# Reading a nanobody interface on an Aspergillus hydrophobin

A glutamate sits in a short strand of this Aspergillus hydrophobin, flanked by an isoleucine and a tyrosine, with its backbone open to a partner. Our starting binder, a nanobody, lies against this strand and the loops around it. All structures here are models, and the effects on binding are computed estimates that no experiment has tested.

Target sequence: MHLKTLLLTLTATLAAAELIEYCPFAQDKTGMLQHPYCCDSYTPSAVTSLAVEGNNCQQLTEPAAKCPNGLGVKCCYTIGPKFICTADGVLEDD

Starting nanobody: DVQLQESGGGSVQAGGSLTLSCTASGLVSSIVHMGWYRQAPGKERELIATIIHRDQIKYKDSVQGRFIITRDNTGDNTKSTVTLQMNRLKPEDTAVYYCNTYDGRRAKDTWGQGTRVTVSS

Folding the sequences together gives this model.
Amino acid sequence: MHLKTLLLTLTATLAAAELIEYCPFAQDKTGMLQHPYCCDSYTPSAVTSLAVEGNNCQQLTEPAAKCPNGLGVKCCYTIGPKFICTADGVLEDD
Amino acid sequence: DVQLQESGGGSVQAGGSLTLSCTASGLVSSIVHMGWYRQAPGKERELIATIIHRDQIKYKDSVQGRFIITRDNTGDNTKSTVTLQMNRLKPEDTAVYYCNTYDGRRAKDTWGQGTRVTVSS
Repeated sequence: MHLKTLLLTLTATLAAAELIEYCPFAQDKTGMLQHPYCCDSYTPSAVTSLAVEGNNCQQLTEPAAKCPNGLGVKCCYTIGPKFICTADGVLEDD
Repeated sequence: DVQLQESGGGSVQAGGSLTLSCTASGLVSSIVHMGWYRQAPGKERELIATIIHRDQIKYKDSVQGRFIITRDNTGDNTKSTVTLQMNRLKPEDTAVYYCNTYDGRRAKDTWGQGTRVTVSS
């Protein structure tokens, strides 16, 4: 008998399909509405220290605590082809 | 899915008021934000007002103090309504106004069909 099995079942209940994920308004001075994305990498913004540019970003199709590449979910808005990211995704219980 | 029904557009003289309404129905329990965009001819669609949950509100600077957004999750948990009260309207406010919702569980935006607002001098 292993007590470790009980601890794993407790963490699995928080990963259930009950989660909501959303973004605050952009933390740079634009105040743009943002959406959760997973990006391959980030580059510092040339314009402000309050943002980074995301590279190869994919919009989420469901809530996630982490992206498949192990990086955190970022909140981004777009300007043309660029992704400007100013916050982390917010997870809440539904 | 979420379905949106917009109402309240039309024509008004400068200085007048209009109220837009947008009711989301269906799977509305996970709608995190609702808001309004507008698009004038030859211009890009721009965010006018958004409410996150019930009380985190942002306005475009040019409408701050003239427009009021409110959200009401009334009744039976199957509908959520956002209202945009537009006061002291100017000709520059002439545009098609679009309701927008974001579902935080489905990670999906839904857009209304748009309602025309015309403000004459």

Numbering runs sequentially along each chain, with no antibody scheme. That glutamate is the target's E21, and it shares a backbone hydrogen bond with G104 in the binder's CDR3. CDR1 rests on the target's I20, Y22 and L33, while CDR2 covers Y22 through F25 and reaches E92. The rest of CDR3 meets the target's H35, P36, L60 and T61. Each trial builds on the current lead, the best design so far.

## Trial 1: A107Q

Predicted binding after A107Q is better than that of the starting design. In CDR3, the alanine only leans on the target's L60 and T61. Glutamine keeps that packing, extends it to E62 and hydrogen-bonds to the backbone of E21. Its reach and neutral amide plausibly suit this acidic spot, outweighing the loss of the binder's D109 hydrogen bond to target H35. The change is carried forward.

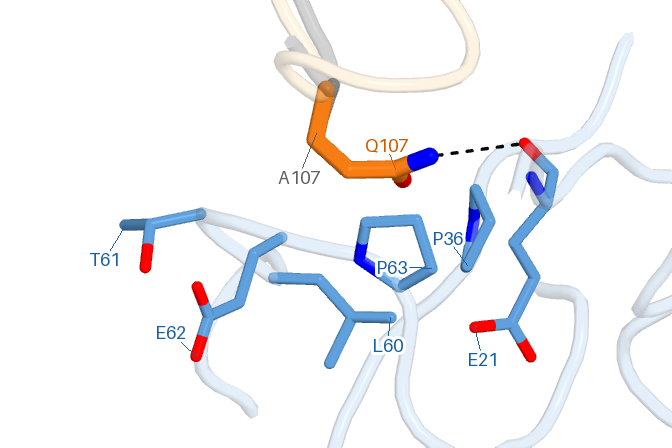
A107Q beside target E21 and L60 to P63, with the old side chain gray, the new one orange and target residues blue. Each close-up shows one of several predicted models, with close polar atoms joined by dashes; the text goes by what most predictions agree on, which may be fewer bonds.

## Trial 2: Q107Y

Versus the current lead, Q107Y is predicted to bind far worse. Tyrosine touches more of the target, adding P36, Q59 and P63, and the binder's R105 gains a hydrogen bond to the L19 backbone. But glutamine's bond to the E21 backbone gives way to one with the E21 side chain. That backbone bond may be worth more than the extra surface, and Q107 stays.

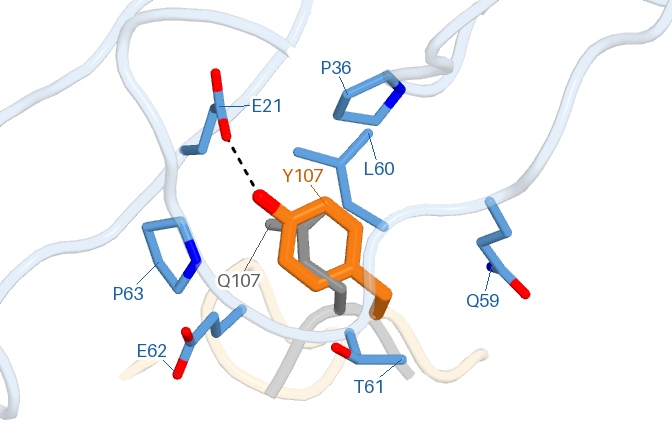
Q107Y with target E21, P36 and Q59 to P63.

## Trial 3: I52L

With I52L, affinity will probably stay about where it is. This CDR2 isoleucine packs against the target's Y22, P24, F25 and L33, whereas leucine holds only P24 and F25. Gains elsewhere, including a salt bridge from binder R54 to target E92, may compensate. Either hydrophobic side chain seems acceptable, and the lead keeps isoleucine.

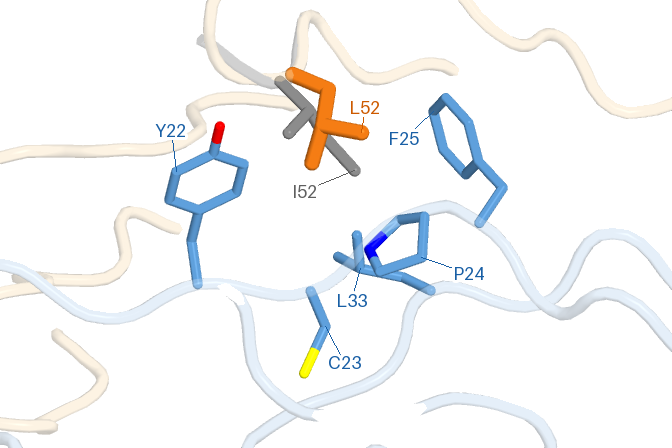
I52L with target Y22, P24, F25 and L33.

## Trial 4: S30H

S30H is computed to be neutral for binding. The CDR1 serine only grazes the target's I20 and D94, while histidine packs on both and hydrogen-bonds to D94. The new contacts bring no evident return, perhaps because they merely replace contacts with water. Serine is retained.

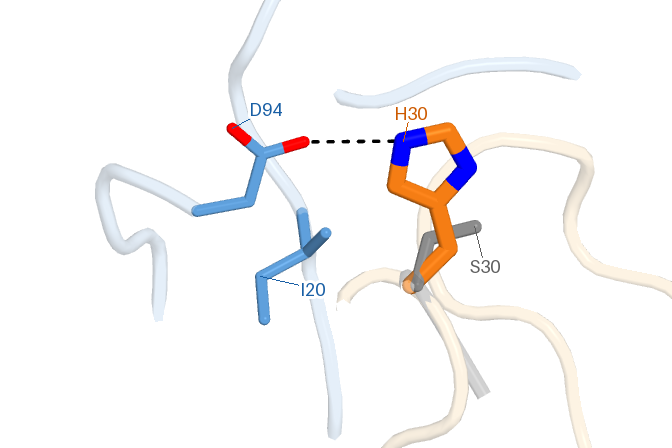
S30H with target I20 and D94.

## Trial 5: G104Y and R106V

Modelled binding after G104Y and R106V is far worse than that of the current lead. Beforehand, the binder's G104 pairs with the backbone of target E21, and R106 just brushes T61. Afterwards the model cannot place the binder reliably, so there are no new contacts to read. Suspicion falls on the closely engaged glycine, but this trial cannot separate the two changes. Both are dropped.

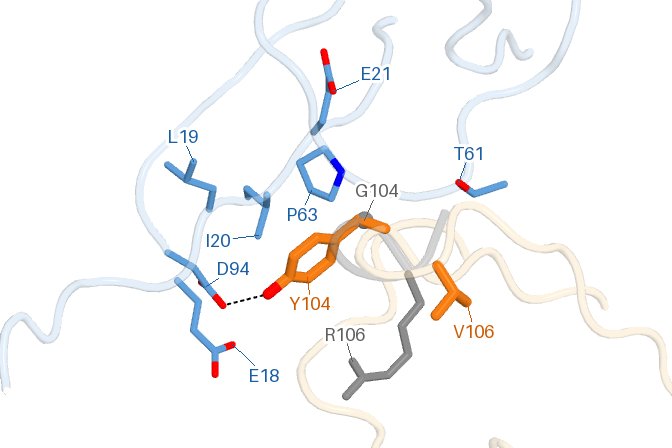
G104Y and R106V with target E18 to E21, T61 and P63.

## Trial 6: Y102D

Versus the current lead, Y102D is expected to bind worse. The CDR3 tyrosine lies against the target's H35 and P36 and hydrogen-bonds to Q59. Aspartate offers only a hydrogen bond to H35, and the binder's I52 also slips off Y22 and L33. A broad ring probably covers histidine and proline in a way that a short carboxylate cannot. Y102 remains.

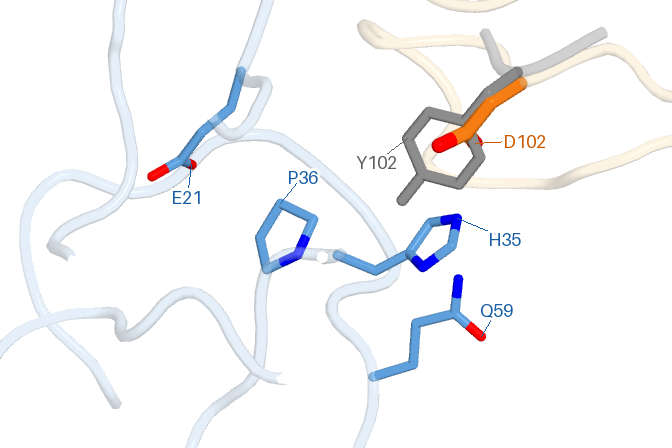
Y102D with target H35, P36 and Q59.

## Trial 7: V32L

With V32L, predicted affinity falls sharply. Leucine at this CDR1 position touches the same target residues as valine, I20 and Y22, but the binder's I52 loses Y22 and L33. New polar contacts from binder R54, Y102 and D109 do not rescue it. My reading is that the longer side chain shifts how the binder sits on the strand, so we keep valine.

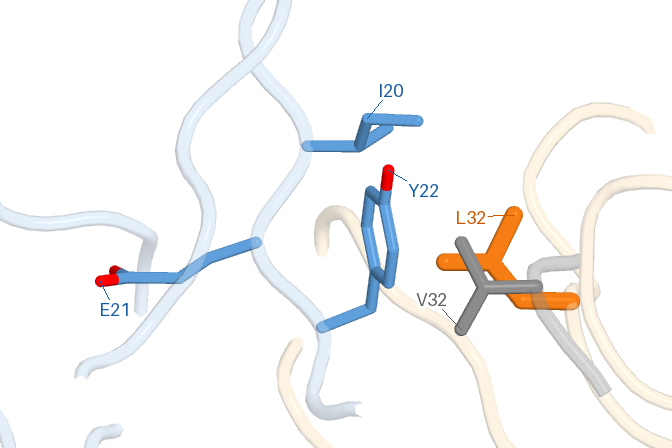
V32L with target I20, E21 and Y22.

## Trial 8: V32F

V32F is strongly unfavorable for modelled binding. Phenylalanine retains the target's Y22 but gives up I20. The surrounding contacts rearrange much as they do with leucine, and the binder's H53 comes off Y22 as well. The space seems to fit a compact side chain, with extra bulk displacing the neighbors. The change is discarded.

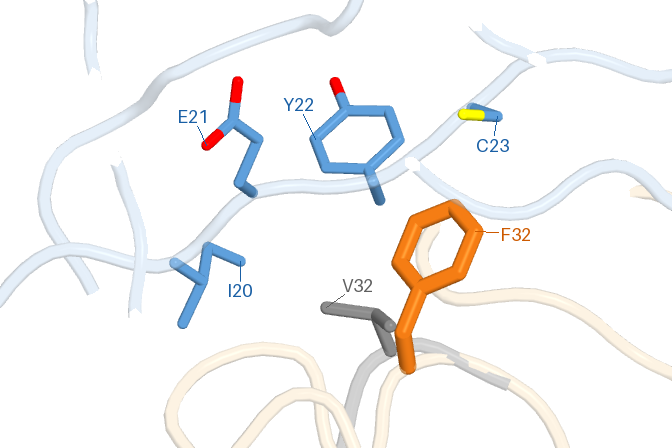
V32F with target I20 to C23.

## Trial 9: G104Y

Predicted binding after G104Y alone is far worse than that of the current lead. Glycine's backbone bond to target E21 gives way to a complex with no dependable arrangement, so this change is damaging even without R106V. Glycine probably allows a close approach or a backbone turn that tyrosine cannot manage, and it stays.

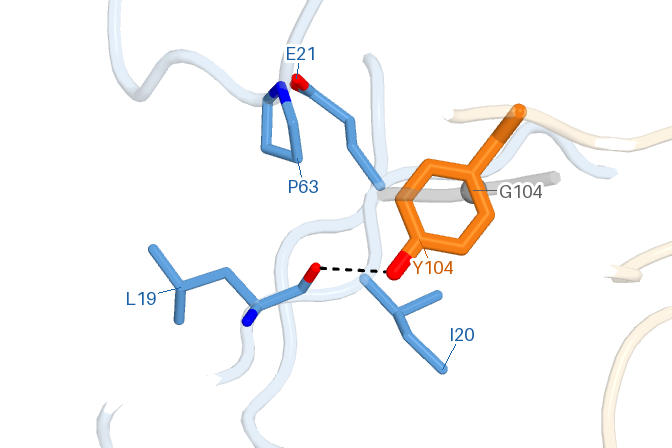
G104Y with target L19, I20, E21 and P63.

## Trial 10: G104E and R105T

Versus the current lead, G104E with R105T is computed to bind far worse. Position 104 loses its backbone bond to target E21, and the glutamate only skims H35 and Q59. Arginine at 105 packs on target E18, whereas threonine finds no stable partner. The binder's Q107 also loses its hold on E21 and L60. Losing glycine and adding negative charge near an acidic strand could both contribute, and neither change is kept.

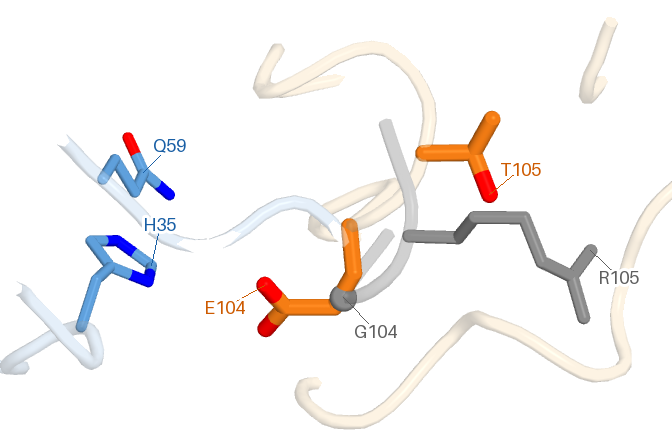
G104E and R105T with target H35 and Q59, the old binder laid onto the new pose.

## Trial 11: H33Q and D109E

With H33Q and D109E, affinity will probably increase. Locally, little moves: the binder's CDR1 residue 33 packs on target L33 before and after, and its CDR3 residue 109 remains at the fringe of H35. The visible gain is a hydrogen bond from the binder's Q107 backbone to target Q59. CDR3 may be settling more comfortably, but the contacts explain little and neither change can take the credit alone. Both join the lead.

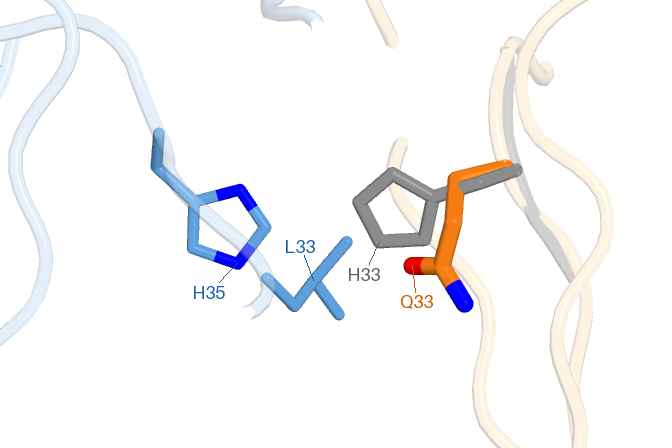
H33Q with target L33 and H35.

## Trial 12: G104A and Q107R

Together, G104A and Q107R are predicted to be strongly unfavorable for binding. In the lead, both binder positions bond to the backbone of target E21, and Q107 also engages Q59 to E62. The variant yields no trustworthy docking. Even a methyl group may be too much at 104, though the arginine could equally be responsible. The lead is unchanged.

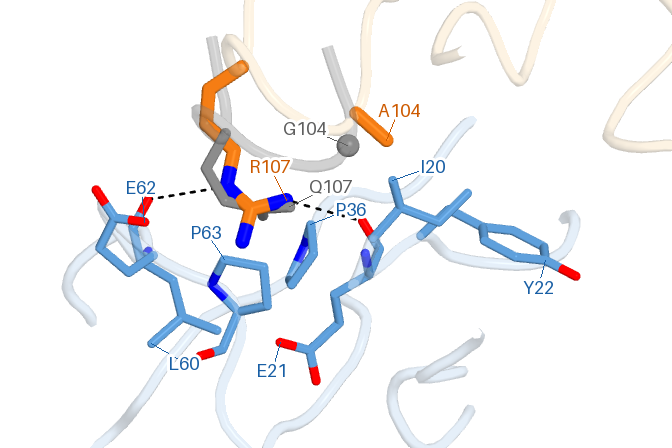
G104A and Q107R with target I20, E21, Y22, P36 and E62.

## Trial 13: Q107Y

Modelled binding after Q107Y, now in the background of Q33 and E109, is worse than that of the current lead. Tyrosine again spreads over the target's P36 and Q59 to P63, and again trades the E21 backbone bond for a side-chain one. The binder's R105 gains L19 and P63, while I52 loses Y22. The penalty is smaller this time but points the same way, so glutamine stays.

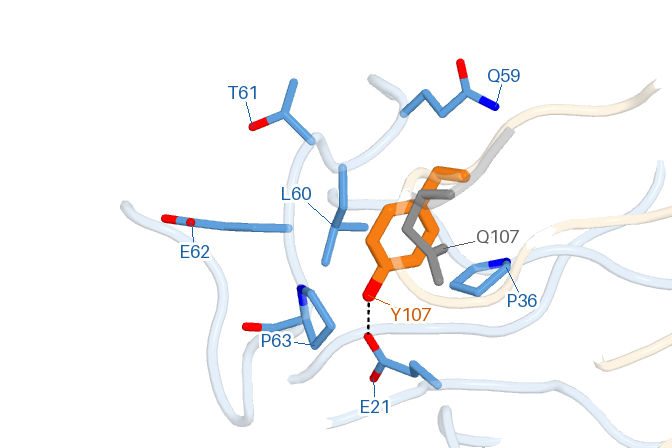
Q107Y with target E21, P36 and Q59 to P63.

## Trial 14: Q56L

Versus the current lead, Q56L is expected to bind about equally well. The CDR2 glutamine hovers at the edge of the target's Y22, P24 and F25, and leucine settles onto F25. That is a reasonable hydrophobic pairing, but perhaps too peripheral to matter. It is not adopted.

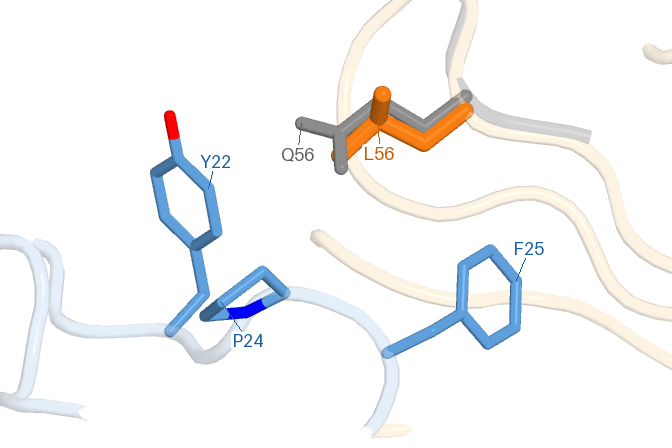
Q56L with target Y22, P24 and F25.

## Trial 15: R105S

With R105S, affinity is likely to stay put. In the current lead this CDR3 arginine hydrogen-bonds to the backbone of target A17. Serine instead packs on E18 and hydrogen-bonds to both E18 and the L19 backbone. One set of polar contacts seems to substitute for another, suggesting that positive charge is optional here. Arginine remains.

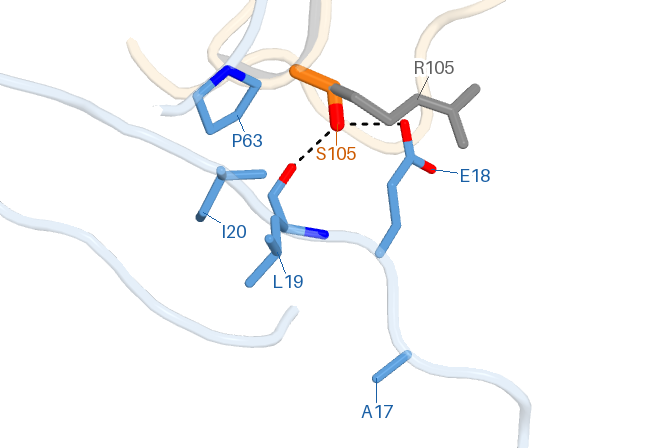
R105S with target A17 to I20 and P63.

## Trial 16: V32H

V32H is unfavorable for predicted binding. Histidine still packs on the target's I20 and Y22, but the binder's H53 loses its hydrogen bond to E92. Like leucine and phenylalanine, it is larger than valine and disturbs contacts made by CDR2. Size or shape therefore looks like the common problem, and V32 stays.

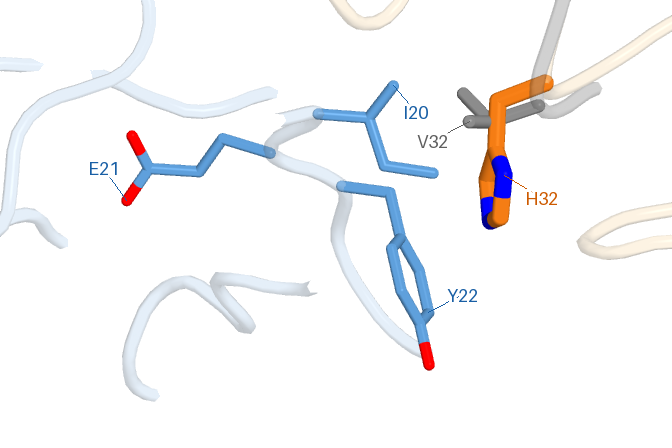
V32H with target I20, E21 and Y22.

## Trial 17: D55G

Computed binding after D55G is better than that of the current lead. Neither residue at this CDR2 position holds a lasting contact with the target, so the effect appears indirect. The binder's H53 gains packing on I20, and R54 packs on Y22 and forms a salt bridge with E92, although I52 lets go of L33.

Glycine may free the loop to turn, and removing a negative charge may help against an acidic target. The salt bridge alone is no guarantee, since it also appears with I52L, V32L and V32F. D55G is carried forward.

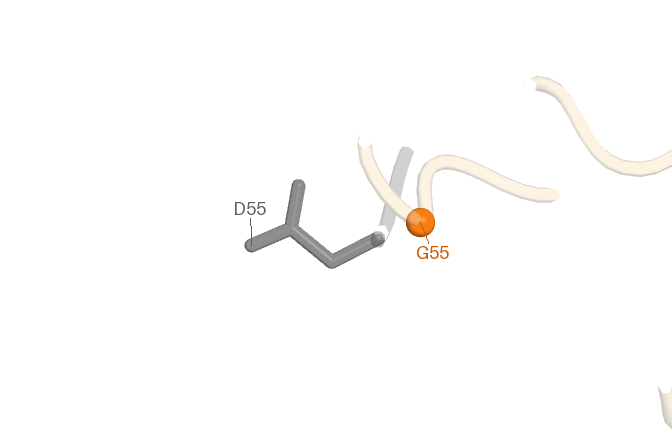
D55G, with no target residue close enough to be drawn.

## Trial 18: I52D

Versus the current lead, I52D is predicted to bind worse. Isoleucine packs on the target's F25, while aspartate makes no sustained contact, and the binder's R54 comes away from Y22. Since leucine is tolerated here, the requirement is probably a nonpolar side chain against the phenylalanine ring. I52 is kept.

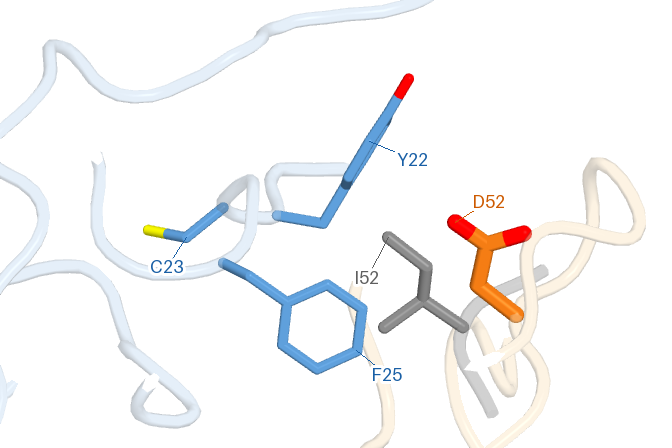
I52D with target Y22, C23 and F25.

## The final design

The best design comes from trial 17 and carries H33Q, D55G, A107Q and D109E. It is predicted to bind far better than the starting nanobody, and its interface is modelled with confidence.

Final sequence: DVQLQESGGGSVQAGGSLTLSCTASGLVSSIVQMGWYRQAPGKERELIATIIHRGQIKYKDSVQGRFIITRDNTGDNTKSTVTLQMNRLKPEDTAVYYCNTYDGRRQKETWGQGTRVTVSS

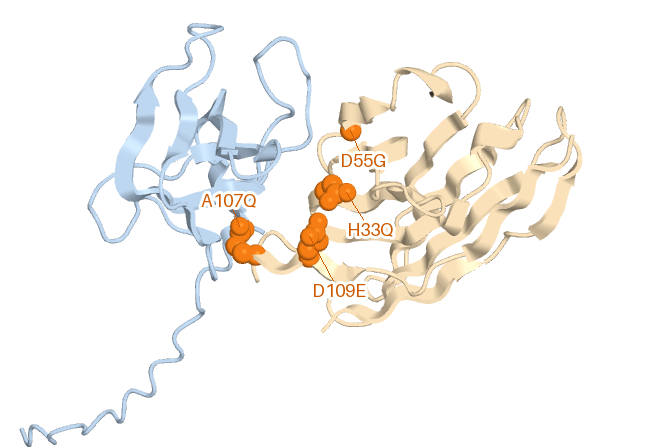
The final complex, with the target pale blue, the binder pale orange and the side chains that differ from the start as orange spheres.

## What this target wants

The predictions favor a binder that grips the backbone of target E21, using glycine at 104 and glutamine at 107, which also lies along Q59 to E62. Beside that anchor they favor a compact valine at 32 against the target's I20 and Y22, an aromatic ring at 102 over H35 and P36, and isoleucine or leucine at 52 against F25.

In CDR2, they favor glycine over aspartate at 55, with the binder's H53 and R54 reaching target Y22 and E92. Q33 and E109 are supported only as a pair. Binder positions 30, 56 and 105 look more forgiving, with nothing gained from the replacements tried.

The models argue against replacing G104, enlarging V32, putting tyrosine at 107, or placing aspartate at 52 or 102. Across this site, they favor a close fit along the target's strand over extra bulk, even when the bulk touches more of the target.